Mutations in an antibody Fv against a polyketide cyclase family protein

The target is a polyketide cyclase/dehydrase/lipid transport protein from Actinomycetes.

Target sequence: MRFDIVTKASPEQAYQAFTDFSDRRVRIWHRTLDAKKYELRDQGDTWAVAREGSARSPFWVVVRYDLSAPPMIRWTVLESSYGGGGDGFVRIAPADGGGSRIHAEWTTANARLAQRPLLFLIHHGPLPRMVARMWTATLDQYAGNAPG

Starting Fv, numbered sequentially along each chain: VH: EVQLQESGPSLVKPSQTLSLTCSVTGDSVTNQHWSWIRKFPGNKLEYMGYIKYDGSAKYHPSLKSRISITRDTSKNQYYLQLNSVTTEDTATYYCASHNGEVWGAGTTVTVSS VL: DIVLTQSPATLSVTPGDSVSLSCRASQSVGLELHWYQQKSHESPRLLIKYAKILESGIPSRFSGSGSGTDFTLSINSVETEDFGMYFCQQPKSSISTFGGGTKLEIK

Predicted starting complex, target first:
Amino acid sequence: MRFDIVTKASPEQAYQAFTDFSDRRVRIWHRTLDAKKYELRDQGDTWAVAREGSARSPFWVVVRYDLSAPPMIRWTVLESSYGGGGDGFVRIAPADGGGSRIHAEWTTANARLAQRPLLFLIHHGPLPRMVARMWTATLDQYAGNAPG
Amino acid sequence: EVQLQESGPSLVKPSQTLSLTCSVTGDSVTNQHWSWIRKFPGNKLEYMGYIKYDGSAKYHPSLKSRISITRDTSKNQYYLQLNSVTTEDTATYYCASHNGEVWGAGTTVTVSS
Amino acid sequence: DIVLTQSPATLSVTPGDSVSLSCRASQSVGLELHWYQQKSHESPRLLIKYAKILESGIPSRFSGSGSGTDFTLSINSVETEDFGMYFCQQPKSSISTFGGGTKLEIK
Repeated sequence: MRFDIVTKASPEQAYQAFTDFSDRRVRIWHRTLDAKKYELRDQGDTWAVAREGSARSPFWVVVRYDLSAPPMIRWTVLESSYGGGGDGFVRIAPADGGGSRIHAEWTTANARLAQRPLLFLIHHGPLPRMVARMWTATLDQYAGNAPG
Repeated sequence: EVQLQESGPSLVKPSQTLSLTCSVTGDSVTNQHWSWIRKFPGNKLEYMGYIKYDGSAKYHPSLKSRISITRDTSKNQYYLQLNSVTTEDTATYYCASHNGEVWGAGTTVTVSS
Repeated sequence: DIVLTQSPATLSVTPGDSVSLSCRASQSVGLELHWYQQKSHESPRLLIKYAKILESGIPSRFSGSGSGTDFTLSINSVETEDFGMYFCQQPKSSISTFGGGTKLEIK
């Protein structure tokens, strides 16, 4: 999965939206994050562990977020419903004329053989563009609703 | 590729201040958290503290009264200052990324009269 | 203060043997445990992160297991390049701690 987006959210707002692991996370990311799958499992000063999944997917992952290199957000899949791992990152940069440019990239690895055809279609079909549009809408909405 | 290199004196007298520099290449010192870690004779490792991307620092409680970790963004460097050293501060000092993925080569500092 | 206790202190083996190194935490760290290798005159090298995840570029003969307080680093069929010190680290605390190390040496 790989895409770039431009959002009205400032780099600080985008970082806040990606790194809010409270109960607000499912409300912020309501277009992509399934509240029934979400669980914050643990967190520290520079990291968080959460179970996440999309309502548009049968899969869930337990993810360890590494927050030690802001504004870059990195993660490692610790456990998954597809039996394998993966990793990814988001890079947030200022955009010309305000807002942010966001690069996102992630992979899945060592999935069980039965799951590989579906994961292939997810990575090489229209889903990356759909996710990009949903993230853009979410971040633009977050920027308009931020408490200031 | 991120690379880290420690520099500073190899010999410091007791009661003086130990000052070390970590030069960061391949990334900005403002783009992540950076650590100082030391290895004593006998192979014991101690996490001394780290500087956050925003310039604030966190320190090991046992060192808090005499340690300072700072940075210079224009030189792309971060620093360790350890006051009032004793022979027990003799160690190999490493700079490292906070997540442990990148380490400097280390610099051995002896505290001796 | 989370204390990590590694055992054994020294492990003498012949190349080709399979070995396990232990790290025990004084309180639960969940999956927040890393393993490092340090050979003579080298800096530490990250092998395993988050108890079980092999760092990129590390040979598949290394593996990690455990959660909570009891963790194991396994080396399947030790090679001559594997001899050296092995340390565990818990990154759960803001200021992390290291285990005392296990020396893997040739018999």

All structures and binding effects described here are computational predictions, not experimental measurements.

The first mutant combines heavy-chain Q32E and H33F in CDR-H1 with H98F in CDR-H3, and ranks far lower than the starting design. Originally, Gln32 rests against target Ala69, His33 lies against target Thr46, Ser68 and Pro70, and His98 hydrogen-bonds to Thr46. Phenylalanine cannot make that side-chain bond, but the mutant has no reliable modelled complex, and the three mutations cannot be judged separately.

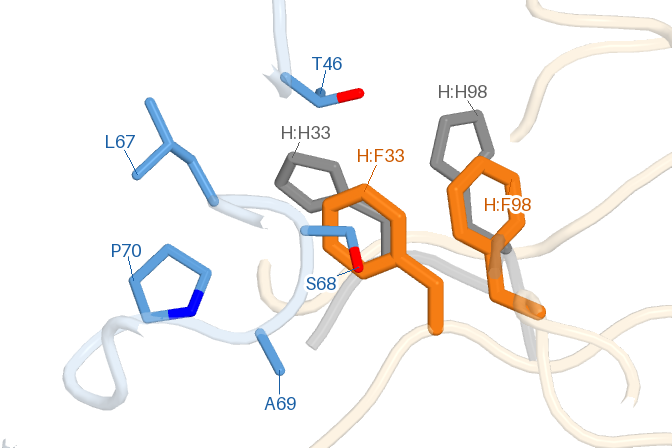
Heavy-chain H33F and H98F near target Thr46, Ser68 and Pro70, with old side chains in gray, new ones in orange and target residues in blue. Dashes in these pictures mark polar contacts in a single prediction; a bond that most other predictions lack is treated as absent in the text.

Light-chain K92G, in CDR-L3, gives a better predicted binder. Lys92 forms a salt bridge with target Asp42 and leans on target Trp47. Glycine gives up both contacts, but its backbone hydrogen-bonds to Trp47, and neighbouring light-chain Ser93 gains a backbone-to-backbone bond with target Asp45. Removing the lysine may let the loop settle where its main chain can engage the target. This mutant becomes the current lead.

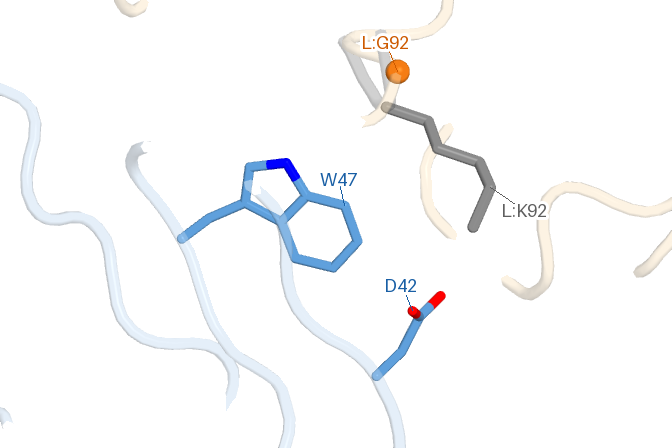
Light-chain K92G beside target Asp42 and Trp47.

Adding heavy-chain H98S and E101W together with light-chain S94R is expected to reduce affinity greatly. In the current lead, His98 hydrogen-bonds to target Thr46, Glu101 pairs with target Arg74, and Ser94 hydrogen-bonds to target Asp45. The mutant cannot be placed with confidence. Disturbing polar contacts in both CDR3 loops at once is a plausible cause.

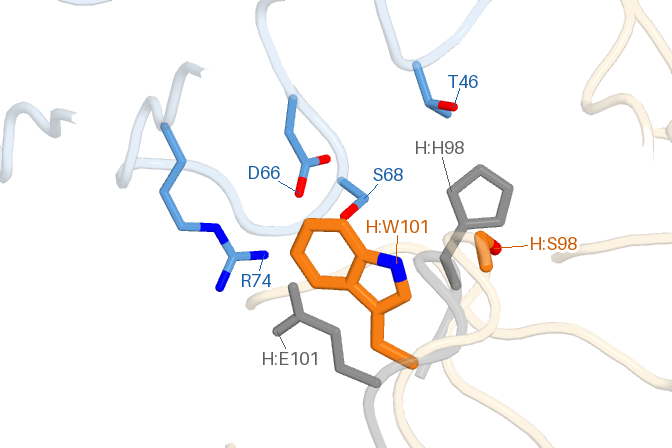
Heavy-chain H98S and E101W with target Thr46, Asp66, Ser68 and Arg74.

Heavy-chain Y53I with light-chain L31D and S94E makes a much poorer predicted binder than the current lead. Tyr53 normally covers target Pro70, and Leu31 meets target Leu78. No dependable structure emerges, but aspartate would put a charge against that leucine, while glutamate in place of Ser94 would face the acidic target Asp45. Either could be costly, as could losing the tyrosine ring.

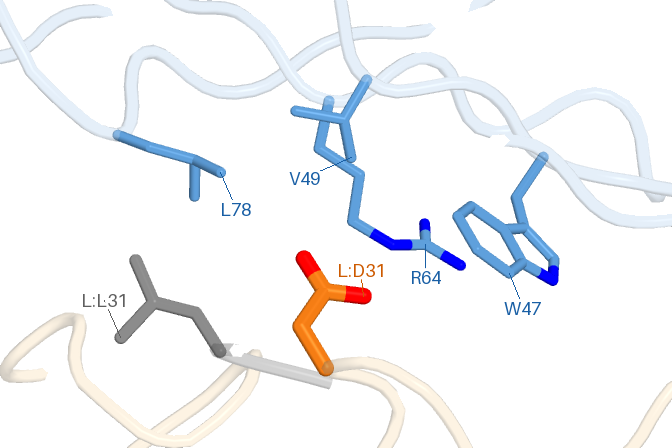
Light-chain L31D among target Trp47, Val49, Arg64 and Leu78.

With heavy-chain N31S, in CDR-H1, the design ranks about level with the current lead. Asparagine and serine both only graze target Ala69 and Pro70, which suggests that this peripheral side chain contributes little. The mutation is not kept.

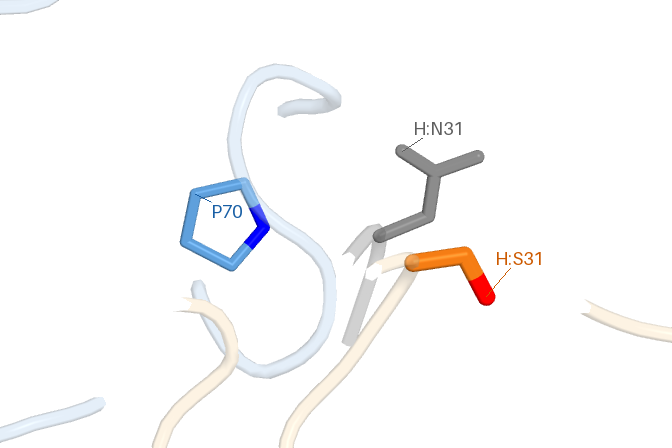
Heavy-chain N31S near target Pro70.

Heavy-chain N99H, in CDR-H3, ranks far lower. In the current lead, Asn99 hydrogen-bonds to target Asp66 and sits against target Ser68, whereas the histidine mutant finds no convincing binding orientation. Histidine can also donate a hydrogen bond, so the site probably depends on the size and geometry of the small amide.

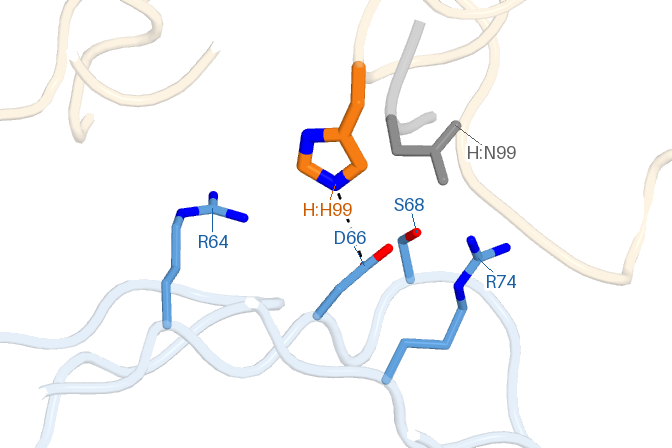
Heavy-chain N99H with target Arg64, Asp66, Ser68 and Arg74.

Light-chain L31F, in CDR-L1, is expected to leave affinity essentially unchanged. Phenylalanine retains the contact that leucine makes with target Leu78 and extends to target Glu79, while light-chain Lys52 gains a hydrogen bond to the Leu78 backbone. There seems to be room for a larger hydrophobic group, but the added contacts bring no clear benefit, and the current lead keeps leucine.

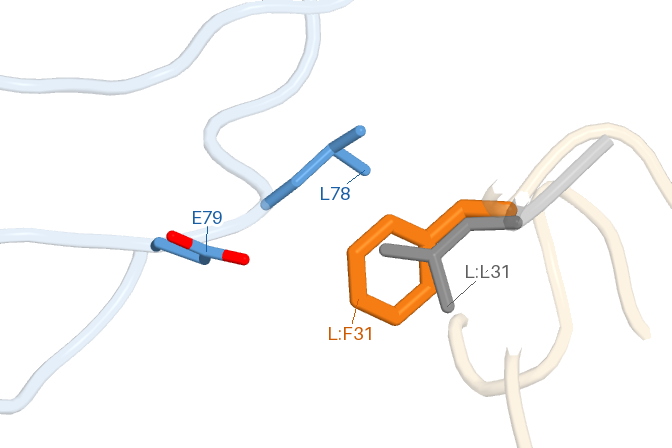
Light-chain L31F beside target Leu78 and Glu79.

Heavy-chain K58N, in CDR-H2, yields a far poorer predicted binder. Lys58 forms a salt bridge with target Asp45, and asparagine has neither its charge nor its reach. Loss of that pairing is the likely explanation, although the mutant's own contacts remain uncertain.

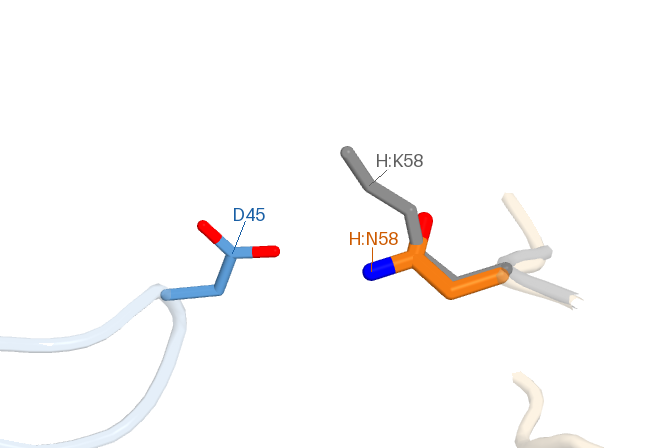
Heavy-chain K58N, superimposed on the current lead's pose, with target Asp45.

The combination of heavy-chain Y53L with light-chain K49R and S94N ranks much lower than the current lead. Lys49, a framework residue, lies close to target Arg74, and arginine would preserve this meeting of positive charges. The other mutations remove the aromatic ring on target Pro70 and alter a hydrogen-bond partner of target Asp45. Without a trustworthy complex or single mutants, the cause stays open.

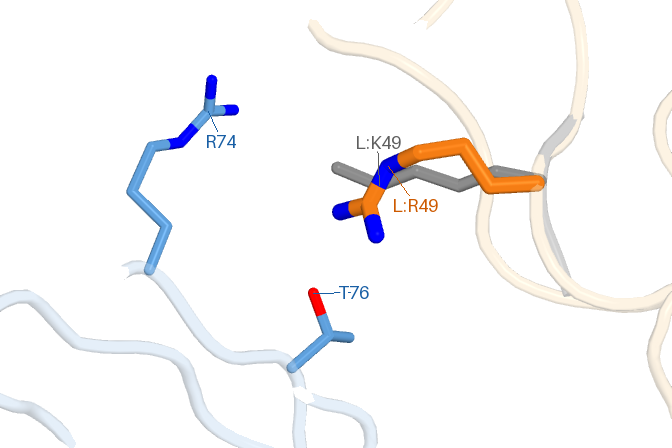
Light-chain K49R, overlaid on the current lead's pose, near target Arg74 and Thr76.

Light-chain Y50Q, in CDR-L2, is expected to reduce affinity sharply. Tyr50 hydrogen-bonds to target Arg64 and spreads across that residue, Thr76 and Leu78. With glutamine, no well-defined complex is predicted. An amide can still form hydrogen bonds, but it probably cannot replace a broad ring lying on the target's strands.

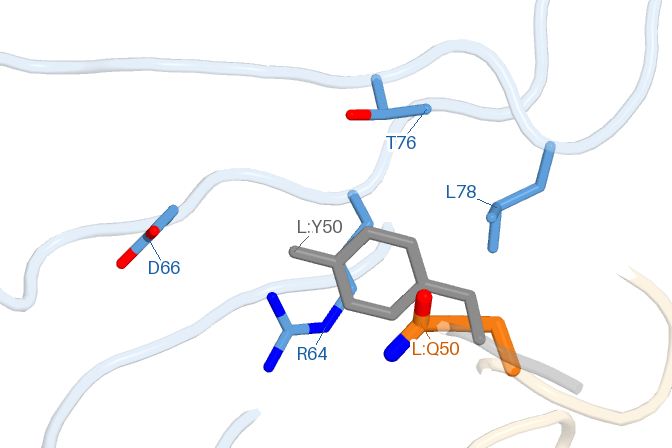
Light-chain Y50Q with target Arg64, Asp66, Thr76 and Leu78.

Heavy-chain E101D ranks far lower than the current lead. Glu101 forms a salt bridge with target Arg74 while lying near the like-charged target Asp66. Aspartate keeps the charge but is one methylene shorter, so it may fail to reach the arginine while still feeling the repulsion. The mutant's placement is too uncertain to confirm this.

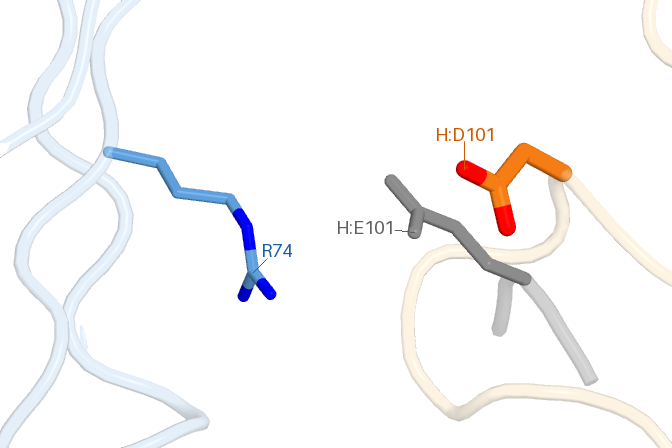
Heavy-chain E101D beside target Arg74.

The heavy-chain Q32W mutant is a poorer predicted binder. Tryptophan rests on target Ala69 just as glutamine does, so its bulk finds no new partner. Elsewhere, heavy-chain Tyr50 gains a hydrogen bond to target Asp45, and light-chain Lys49 is no longer close to target Arg74. Both shifts look favorable, so the contacts do not explain the decline.

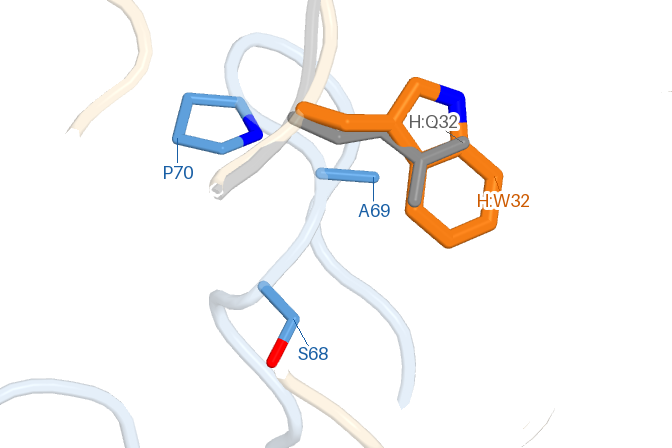
Heavy-chain Q32W near target Ser68, Ala69 and Pro70.

Together, heavy-chain Q32I and K58H and light-chain P91M are expected to reduce affinity by a wide margin. In the current lead, Gln32 touches target Ala69, Lys58 pairs with target Asp45, and Pro91 only brushes target Trp47 and Arg64. No credible binding mode is found for the mutant. A mostly neutral histidine would probably forfeit the salt bridge, as proposed for K58N, and replacing proline could also reshape CDR-L3. The current lead still carries only light-chain K92G.

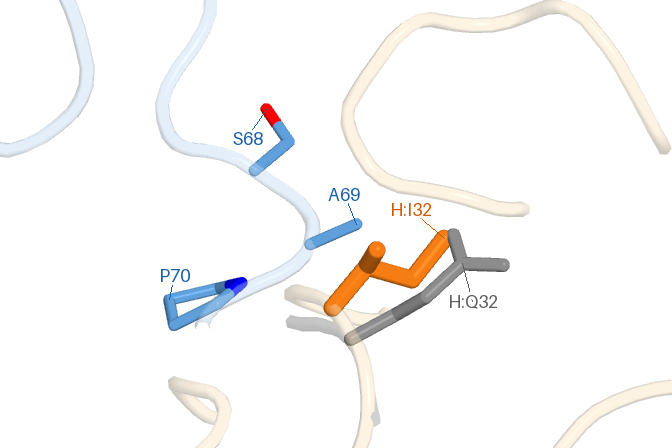
Heavy-chain Q32I, laid onto the current lead's pose, with target Ser68, Ala69 and Pro70.

Heavy-chain H33F and G100L with light-chain G92R rank higher, and all three are kept. Phe33 preserves the histidine's contacts with target Thr46, Ser68 and Pro70, including the main-chain bond to Ser68, but loses a hydrogen bond to the backbone of target Leu67. Its acceptance here suggests that H33F alone does not account for the first mutant's result. Leu100, like the glycine it replaces, makes no consistent target contact. Arg92 keeps the backbone bond to target Trp47 seen with glycine, while recovering the Asp42 salt bridge and Trp47 packing seen with lysine. That is an attractive explanation, but no mutant isolates it.

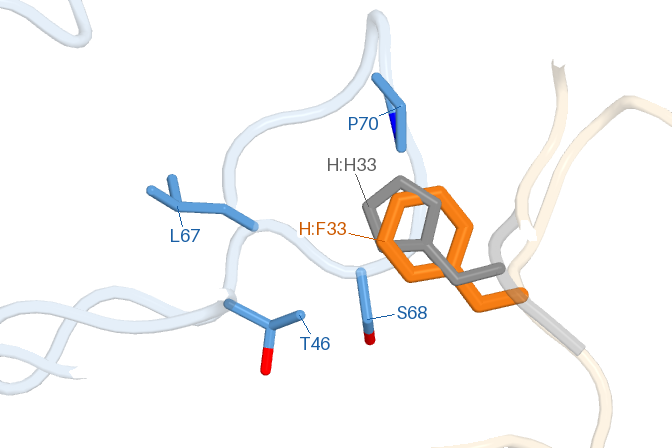
Heavy-chain H33F with target Thr46, Leu67, Ser68 and Pro70.

This mutant is the best design overall, differing from the start by heavy-chain H33F and G100L and light-chain K92R. It is a far better predicted binder than the starting Fv, and its interface is modelled with moderate confidence.

Final sequence: VH: EVQLQESGPSLVKPSQTLSLTCSVTGDSVTNQFWSWIRKFPGNKLEYMGYIKYDGSAKYHPSLKSRISITRDTSKNQYYLQLNSVTTEDTATYYCASHNLEVWGAGTTVTVSS VL: DIVLTQSPATLSVTPGDSVSLSCRASQSVGLELHWYQQKSHESPRLLIKYAKILESGIPSRFSGSGSGTDFTLSINSVETEDFGMYFCQQPRSSISTFGGGTKLEIK

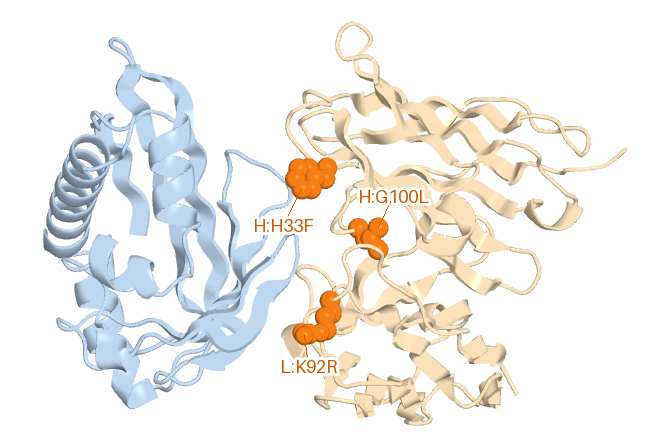
The final complex, with the target in pale blue, the binder in pale orange and side chains that differ from the start as orange spheres.

Against this target, the predictions favor precisely fitted polar side chains alongside aromatic packing. Single mutants give the clearest support to heavy-chain Lys58 for target Asp45, the small amide of heavy-chain Asn99 for target Asp66, the full length of heavy-chain Glu101 for target Arg74, and the ring of light-chain Tyr50 over target Arg64, Thr76 and Leu78. At light-chain position 92, both improved designs have a backbone bond to target Trp47, and arginine also reaches target Asp42. Evidence from combined mutations is weaker, but is consistent with rings at heavy-chain positions 33 and 53 around target Pro70, and with hydrogen bonds from heavy-chain His98 and light-chain Ser94 to target Thr46 and Asp45, respectively.

Heavy-chain position 31 tolerates serine and light-chain position 31 tolerates phenylalanine, neither with a clear gain. The predictions argue against tryptophan at heavy-chain position 32, neutralizing or shortening the heavy chain's salt-bridge partners, enlarging heavy-chain Asn99, and removing the ring of light-chain Tyr50.